# Designing a minibinder for a YgjP-like metallopeptidase

The target is a YgjP-like metallopeptidase domain-containing protein from Candidatus Uhrbacteria.

Target sequence: MMLHFLGRRYAVCPRTAFDERYIWLEGEACHIVTPVTQEEHVQRCVDRWVEREARVYLTQRVRALSQETSWHVKRVSFRRQSTIWGSCSSAKNLSLNLHLIHVDPLLIDYVLIHELAHTVEMNHSRAFWRLVGQYCPEYPQRKRELVRVHREIKEEANMV

Starting binder: MSEIIERLEELLKRLPPEKREEGEKSVAAIREAQQSQNKALASFEMRQAPQHLQAVVGPGDPELRREFEEAVDELLRQMEAVAEALEAVERD

Folding the sequences together gives this model.
Amino acid sequence: MMLHFLGRRYAVCPRTAFDERYIWLEGEACHIVTPVTQEEHVQRCVDRWVEREARVYLTQRVRALSQETSWHVKRVSFRRQSTIWGSCSSAKNLSLNLHLIHVDPLLIDYVLIHELAHTVEMNHSRAFWRLVGQYCPEYPQRKRELVRVHREIKEEANMV
Amino acid sequence: MSEIIERLEELLKRLPPEKREEGEKSVAAIREAQQSQNKALASFEMRQAPQHLQAVVGPGDPELRREFEEAVDELLRQMEAVAEALEAVERD
């Protein structure tokens, strides 16, 4: 069982312990201590942990980038989707794909800056890309890598 | 934050020797995370340590476990105070 988290791969290493549950990443391992080490149970515990950590990380990072840019959002929400990483409504509501947590932090930053820039420029105009380039000058490279990573995540999700 | 980390280091000395090295790795990770410019990443990395430390201490010494839990809870509170405004953006 493997976990992709913030652009790194971890082997899930379950360990049985009486009446305790802990999950943490260290080195190349995702350690899980749980009373039940059956694979389906371990997978559910890891999935829940990933969702909680994704919500915390992405919320904190949006706030930090929003402060740095002075591009403000009204609300952040999270979804599981197969096709897009995020969106920004005209009302400045951000919707982020929870799968974004699997991606390297620098690629996450590009996505967040891209969506935050939509609070100022709704269209993908030259002005929009100037805003993105101000805080992510490597955005052309980030765009290309994100397409590659998206394809890799889809291929691994189909591995059974 | 410095004071909490120093307290965690002192508590590690009360662990059985066989557990001490693993606990020290966890606290060292907190110190390294403090240097990160990406505060969300630093927060994530620091949150790994509390889970690891609780697993290292285990149920064997209830008094020491409680003292670790108190120090860990305080560390998390200081980290969460920074994050609370971001979570308010998400609430209805």
């Amino acid at each position: 069982m493997m976990l992709h988290f913030l652009g790194r791969r971890y082997a899930v290493c379950p360990r049985t312990a009486f009446d305790e549950r802990y999950i943490w990443l260290e080195g190349e391992a995702c350690h899980i201590v749980t009373p039940v080490t059956q694979e389906e149970h371990v997978q559910r515990c890891v999935d829940r942990w990933v969702e909680r950590e994704a919500r915390v990380y992405l919320t904190q990072r949006v706030r930090a980038l929003s402060q740095e840019t002075s591009w403000h959002v009204k609300r952040v929400s999270f979804r599981r989707q197969s096709t897009i990483w995020g969106s920004c409504s005209s009302a400045k509501n951000l919707s982020l794909n929870l799968h974004l947590i699997h991606v390297d932090p620098l690629l996450i930053d590009y996505v967040l800056i891209h969506e935050l820039a939509h609070t100022v420029e709704m269209n993908h105009s030259r002005a929009f890309w100037r805003l993105v380039g101000q805080y992510c000058p490597e955005y052309p490279q980030r765009k290309r890598e994100l397409v590659r990573v998206h394809r890799e995540i889809k291929e691994e999700a189909n591995m059974v | 934050m410095s004071e909490i980390i120093e307290r965690l280091e002192e508590l590690l000395k009360r662990l059985p020797p066989e557990k001490r090295e693993e606990g020290e790795k966890s606290v060292a990770a907190i110190r390294e995370a403090q240097q990160s410019q990406n505060k969300a990443l630093a927060s994530f990395e620091m949150r790994q340590a509390p889970q690891h430390l609780q697993a290292v201490v285990g149920p064997g010494d209830p008094e020491l476990r409680r003292e670790f839990e108190e120090a860990v809870d305080e560390l998390l509170r200081q980290m969460e105070a920074v994050a609370e405004a971001l979570e308010a953006v998400e609430r209805d």

All structures and outcomes here are computed rather than measured, with binding predicted from how a model scores the interface.

1. What does A49R do in the binder's third helix, where Ala49 has no lasting contact with the target? It is predicted to improve binding, and the variant becomes the current lead. Arg49 hydrogen bonds to the backbone of target Leu25, probably because its long side chain reaches a partner that alanine cannot.

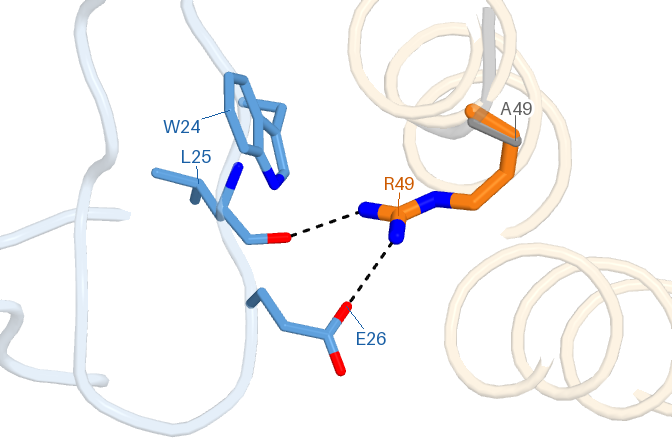
A49R near target Trp24, Leu25 and Glu26, with the old side chain gray, the new one orange and target residues blue. Dashes in these pictures mark polar contacts in a single prediction; some don't hold up in repeat predictions, and the text doesn't count them.

2. How does A40H+A85Y fare? Binder Ala40, in helix 3, rests against target Tyr57, Gln60 and Arg61, while Ala85, in helix 5, has no regular partner. Predicted binding is greatly reduced, and the model cannot place the binder reliably. Crowding by a ring is plausible, but neither substitution can be singled out.

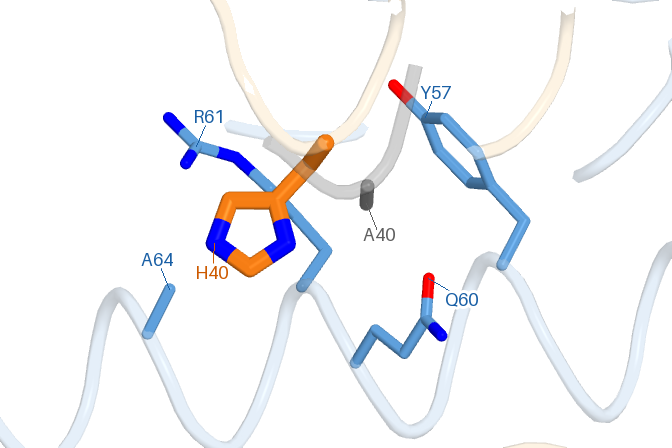
A40H beside target Tyr57, Gln60 and Arg61.

3. What happens with F44V, in helix 3? Binder Phe44 nestles among target Phe5, Leu6, Leu25, Trp49 and Glu53. The variant is far inferior by the score. Valine keeps only Phe5 from that group and picks up Tyr57. It probably cannot fill this largely hydrophobic patch, and gains at binder Gln48 and Gln51 do not compensate.

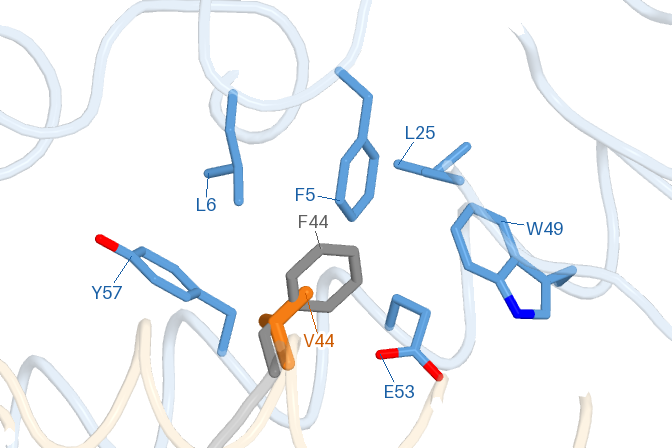
F44V among target Phe5, Leu6, Leu25, Trp49, Glu53 and Tyr57.

4. What about R31L+A81D, in helices 2 and 5, where neither original residue steadily touches the target? The pair is predicted to be advantageous and joins A49R in the current lead. Leu31 stays out of contact and Asp81 only grazes target Gln60, while binder Gln51 and Ala55 regain the starting design's packing on target Ile23 and Tyr22, respectively. A subtle repositioning is possible, but the new side chains' own contacts do not explain the gain.

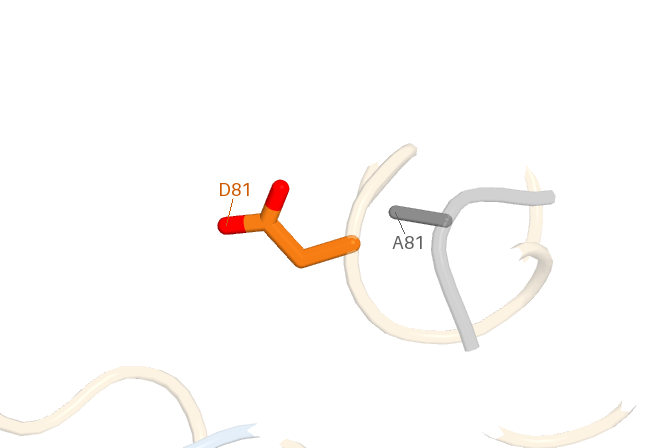
A81D, with no target residue near enough to draw.

5. How does helix 3 take A40T+H52P? Binder Ala40 meets target Tyr57, Gln60 and Arg61, and His52 lies against target Trp24 and Glu26. The pair is expected to hurt badly, and no dependable binding arrangement emerges. Proline tends to disrupt helices, though the threonine could also be responsible.

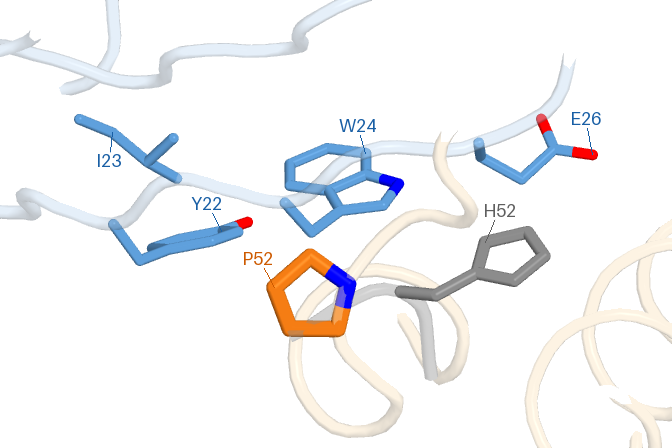
H52P laid onto the earlier pose, near target Tyr22, Ile23, Trp24 and Glu26.

6. What does A40T do alone, at that same contact with target Tyr57, Gln60 and Arg61? It is predicted to be highly damaging. Thr40 keeps those neighbours, while binder Asn38 switches from packing on Arg61 to hydrogen bonding with it. Threonine's branched side chain may fit this spot poorly, and it is also less favorable in a helix than alanine.

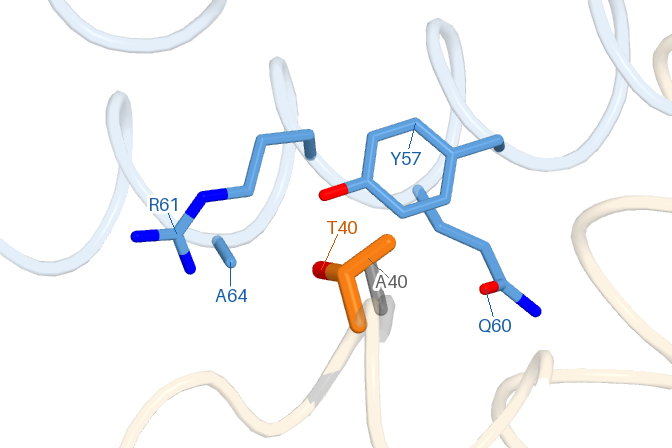
A40T against target Tyr57, Gln60 and Arg61.

7. What follows from A85R? In the current lead, binder Ala85 sits against target Thr59 and Gln60. Predicted binding is sharply reduced. Arg85 finds no stable partner, and binder Gln51, Ala55 and Leu86 lose packing contacts, although Arg65 gains a hydrogen bond to target Tyr22. Such scattered changes suggest that the long side chain shifts the whole binder.

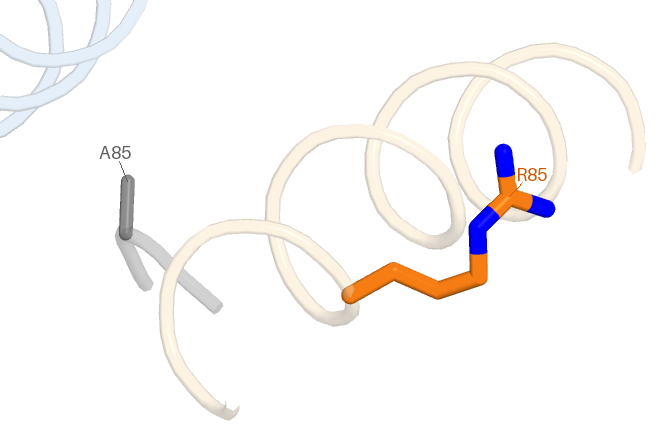
A85R, with the old binder laid onto the new pose.

8. What is the effect of A40T+S43F? Both helix 3 residues meet target Gln60, Ala40 by packing and Ser43 through a hydrogen bond. By the score, this variant is much inferior. Thr40 retains its neighbours, but Phe43 only brushes Gln60, and binder Arg47, Gln51 and Ala55 lose packing. A40T alone could account for a large drop, so the cost of the missing hydrogen bond is uncertain.

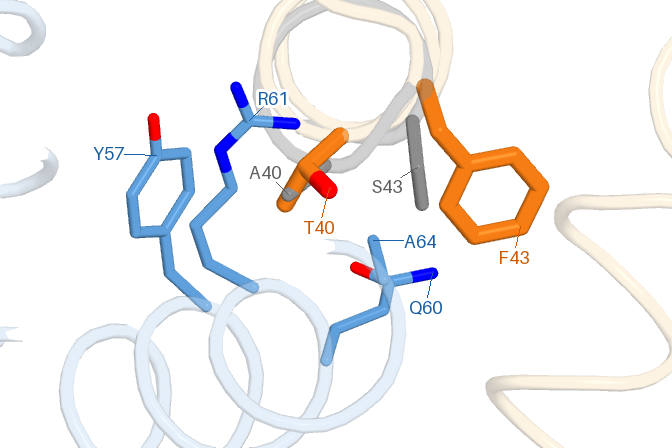
A40T+S43F beside target Tyr57, Gln60 and Arg61.

9. How does A85K fare where the binder's alanine touches target Thr59 and Gln60? It is predicted to impair binding severely. Lys85 makes no lasting contact, and binder Leu86 comes off target Val56. As with arginine, a long, positively charged side chain seems ill suited to this close approach.

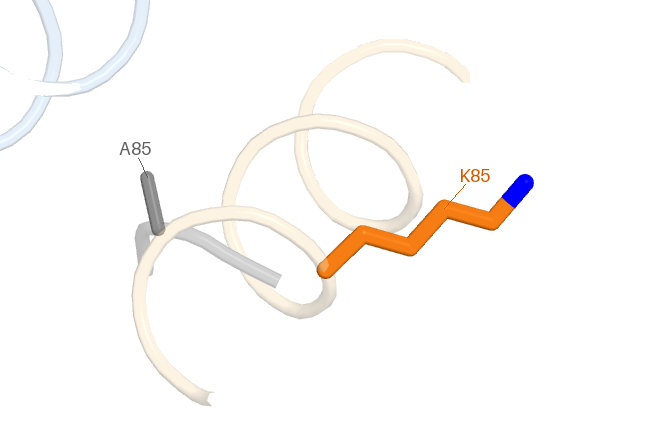
A85K, with the old binder overlaid on the new pose.

10. What does A55I do in helix 3, where binder Ala55 lies against the rings of target Tyr22 and Trp24? It is expected to hurt considerably. Ile55 holds only Trp24, and nearby binder Gln51 and Gln54 lose packing along the same target strand. The extra bulk probably props the helix away, even though isoleucine is hydrophobic.

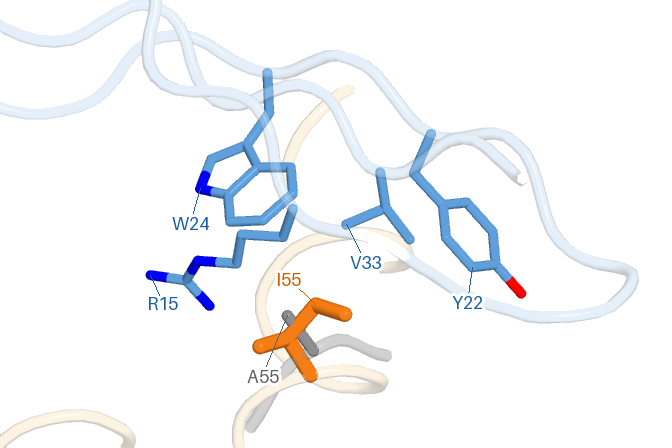
A55I near target Arg15, Tyr22, Trp24 and Val33.

11. What about S43F+Q54Y, both in helix 3? Binder Ser43 hydrogen bonds to target Gln60, and Gln54 leans on target Tyr22. The combination is predicted to be very damaging. Phe43 packs against target Val56 and Gln60, and Tyr54 stays on Tyr22, but binder Arg47 loses Val56 and Gln51 loses target Ile23. The phenylalanine may displace Arg47 while giving up a hydrogen bond, though neither substitution is tested alone.

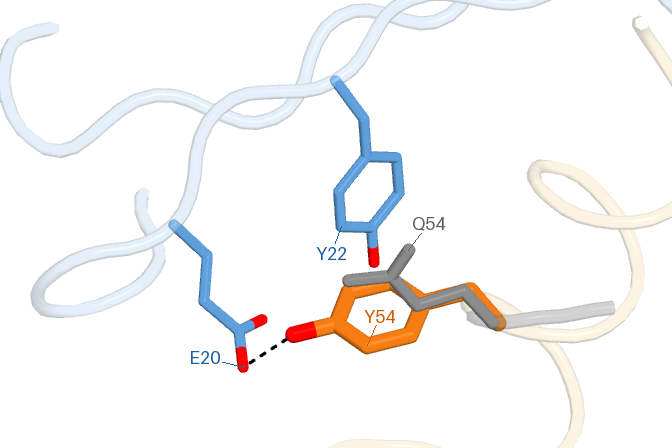
Q54Y beside target Glu20 and Tyr22.

12. What comes of L86V, which shortens a helix 5 residue touching target Val56? Predicted binding is essentially unchanged, and the current lead keeps its leucine. Val86 has no steady partner, and binder Ala85 loses target Gln60, suggesting that these particular contacts contribute little.

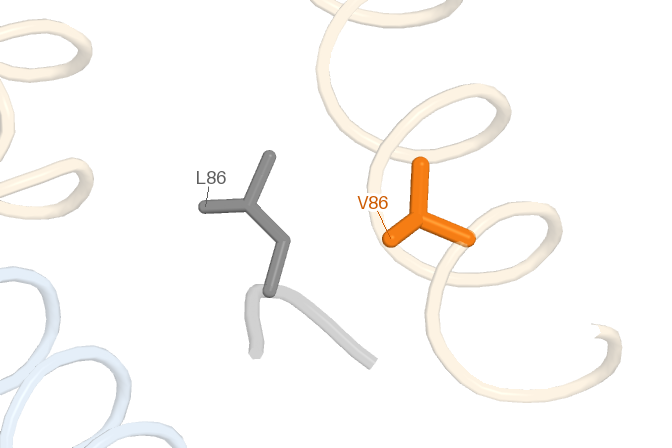
L86V, with the old binder laid onto the new pose.

13. How does R65E+E84Y fare? Binder Arg65, in helix 4, forms a salt bridge with target Glu20, while Glu84, in helix 5, skims target Arg63. The variant is far inferior by the score, and its placement on the target is unresolved. Reversing the charge opposite Glu20 could cause repulsion, but Tyr84 may contribute too.

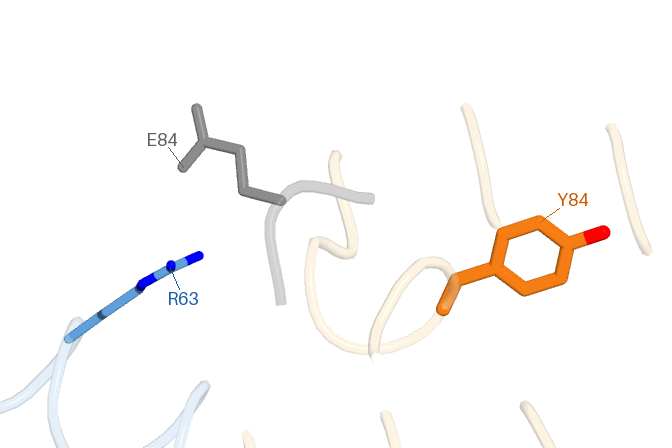
E84Y laid onto the earlier pose, near target Arg63.

14. What happens with L41W+R65V? Binder Leu41, in helix 3, rests on target Tyr57, and Arg65 pairs with target Glu20. Predicted binding is much reduced. Trp41 contacts target Leu6 instead, Val65 has no steady partner, and binder Gln51, His52 and Ala55 lose packing. The bulky ring, the missing salt bridge or both may be responsible.

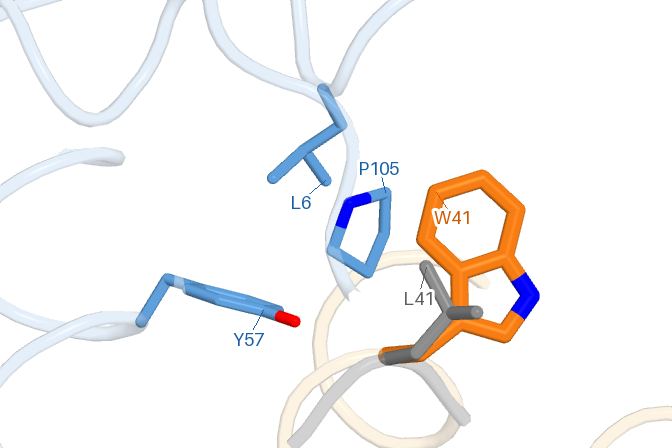
L41W among target Leu6, Tyr57 and Pro105.

15. What does A40I+Q51R do? Binder Ala40 faces target Tyr57, Gln60 and Arg61, while Gln51, further along helix 3, spans target Tyr22, Ile23 and Trp24. The pair is predicted to impair binding greatly. Ile40 keeps its neighbours, but Arg51 misses Ile23, and binder Arg47 and Ala55 lose packing. Isoleucine branches like threonine and may fit poorly for the same reason, although its effect is not isolated.

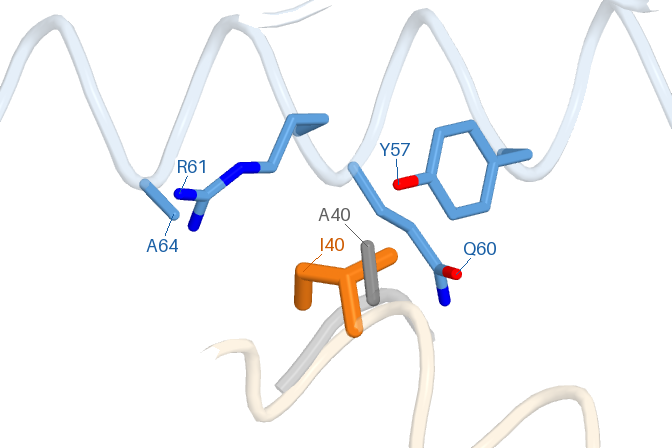
A40I against target Tyr57, Gln60 and Arg61.

16. How about Q51H+Q54Y? Both binder glutamines touch target Tyr22, and Gln51 also reaches Ile23 and Trp24. These substitutions are expected to hurt substantially. His51 loses Ile23, Tyr54 makes no lasting contact, binder Arg49 loses its hydrogen bond to target Leu25, and Arg47 and Ala55 lose packing. Rigid rings may follow the strand less well than flexible glutamines.

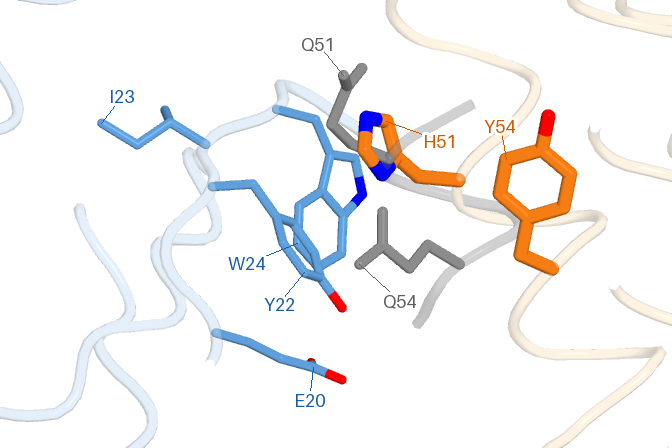
Q51H+Q54Y near target Glu20, Tyr22, Ile23 and Trp24.

17. What results from F44I+Q51M? Binder Phe44 occupies the patch around target Phe5, Leu25 and Trp49, and Gln51 lies along target Tyr22 to Trp24. The pair is predicted to be severely damaging, with no trustworthy model of the complex. Losing the aromatic ring is a likely cause given F44V, though methionine's share is unknown.

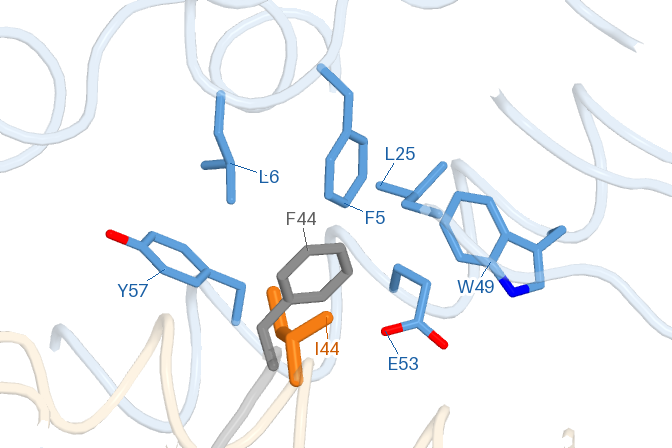
F44I among target Phe5, Leu6, Leu25, Trp49, Glu53 and Tyr57.

The best design overall carries R31L+A49R+A81D and is far superior to the starting binder by the score.

Final binder: MSEIIERLEELLKRLPPEKREEGEKSVAAILEAQQSQNKALASFEMRQRPQHLQAVVGPGDPELRREFEEAVDELLRQMEDVAEALEAVERD

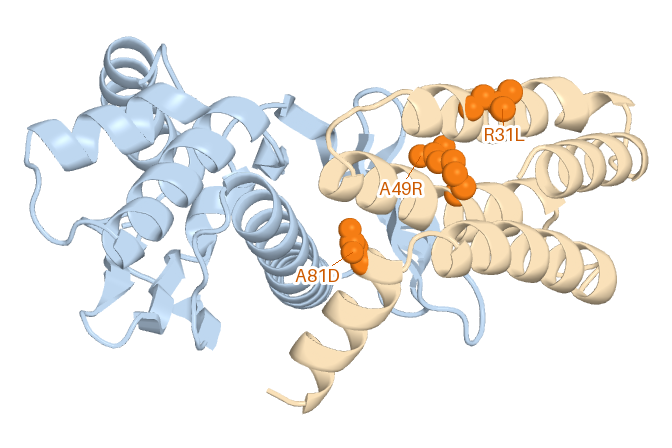
The final complex, with the target pale blue, the binder pale orange and the side chains changed by R31L+A49R+A81D as orange spheres.

The predictions favor an interface carried by binder helix 3, with aromatic Phe44 in the target's hydrophobic patch and Arg49 reaching the backbone of target Leu25. They favor small alanines where the proteins come close, at binder positions 40 and 55 and at 85 in helix 5. Leu31 and Asp81 are expected to help as a pair, for unclear reasons, and valine is predicted to be tolerated at 86.

On the weaker evidence of paired substitutions, the predictions also favor keeping the binder's hydrophobic Leu41, hydrogen-bonding Ser43, strand-facing Gln51, His52 and Gln54, and positive Arg65 opposite target Glu20. They argue most clearly against shrinking Phe44 or replacing those interface alanines with branched or long side chains, and more tentatively against proline within helix 3.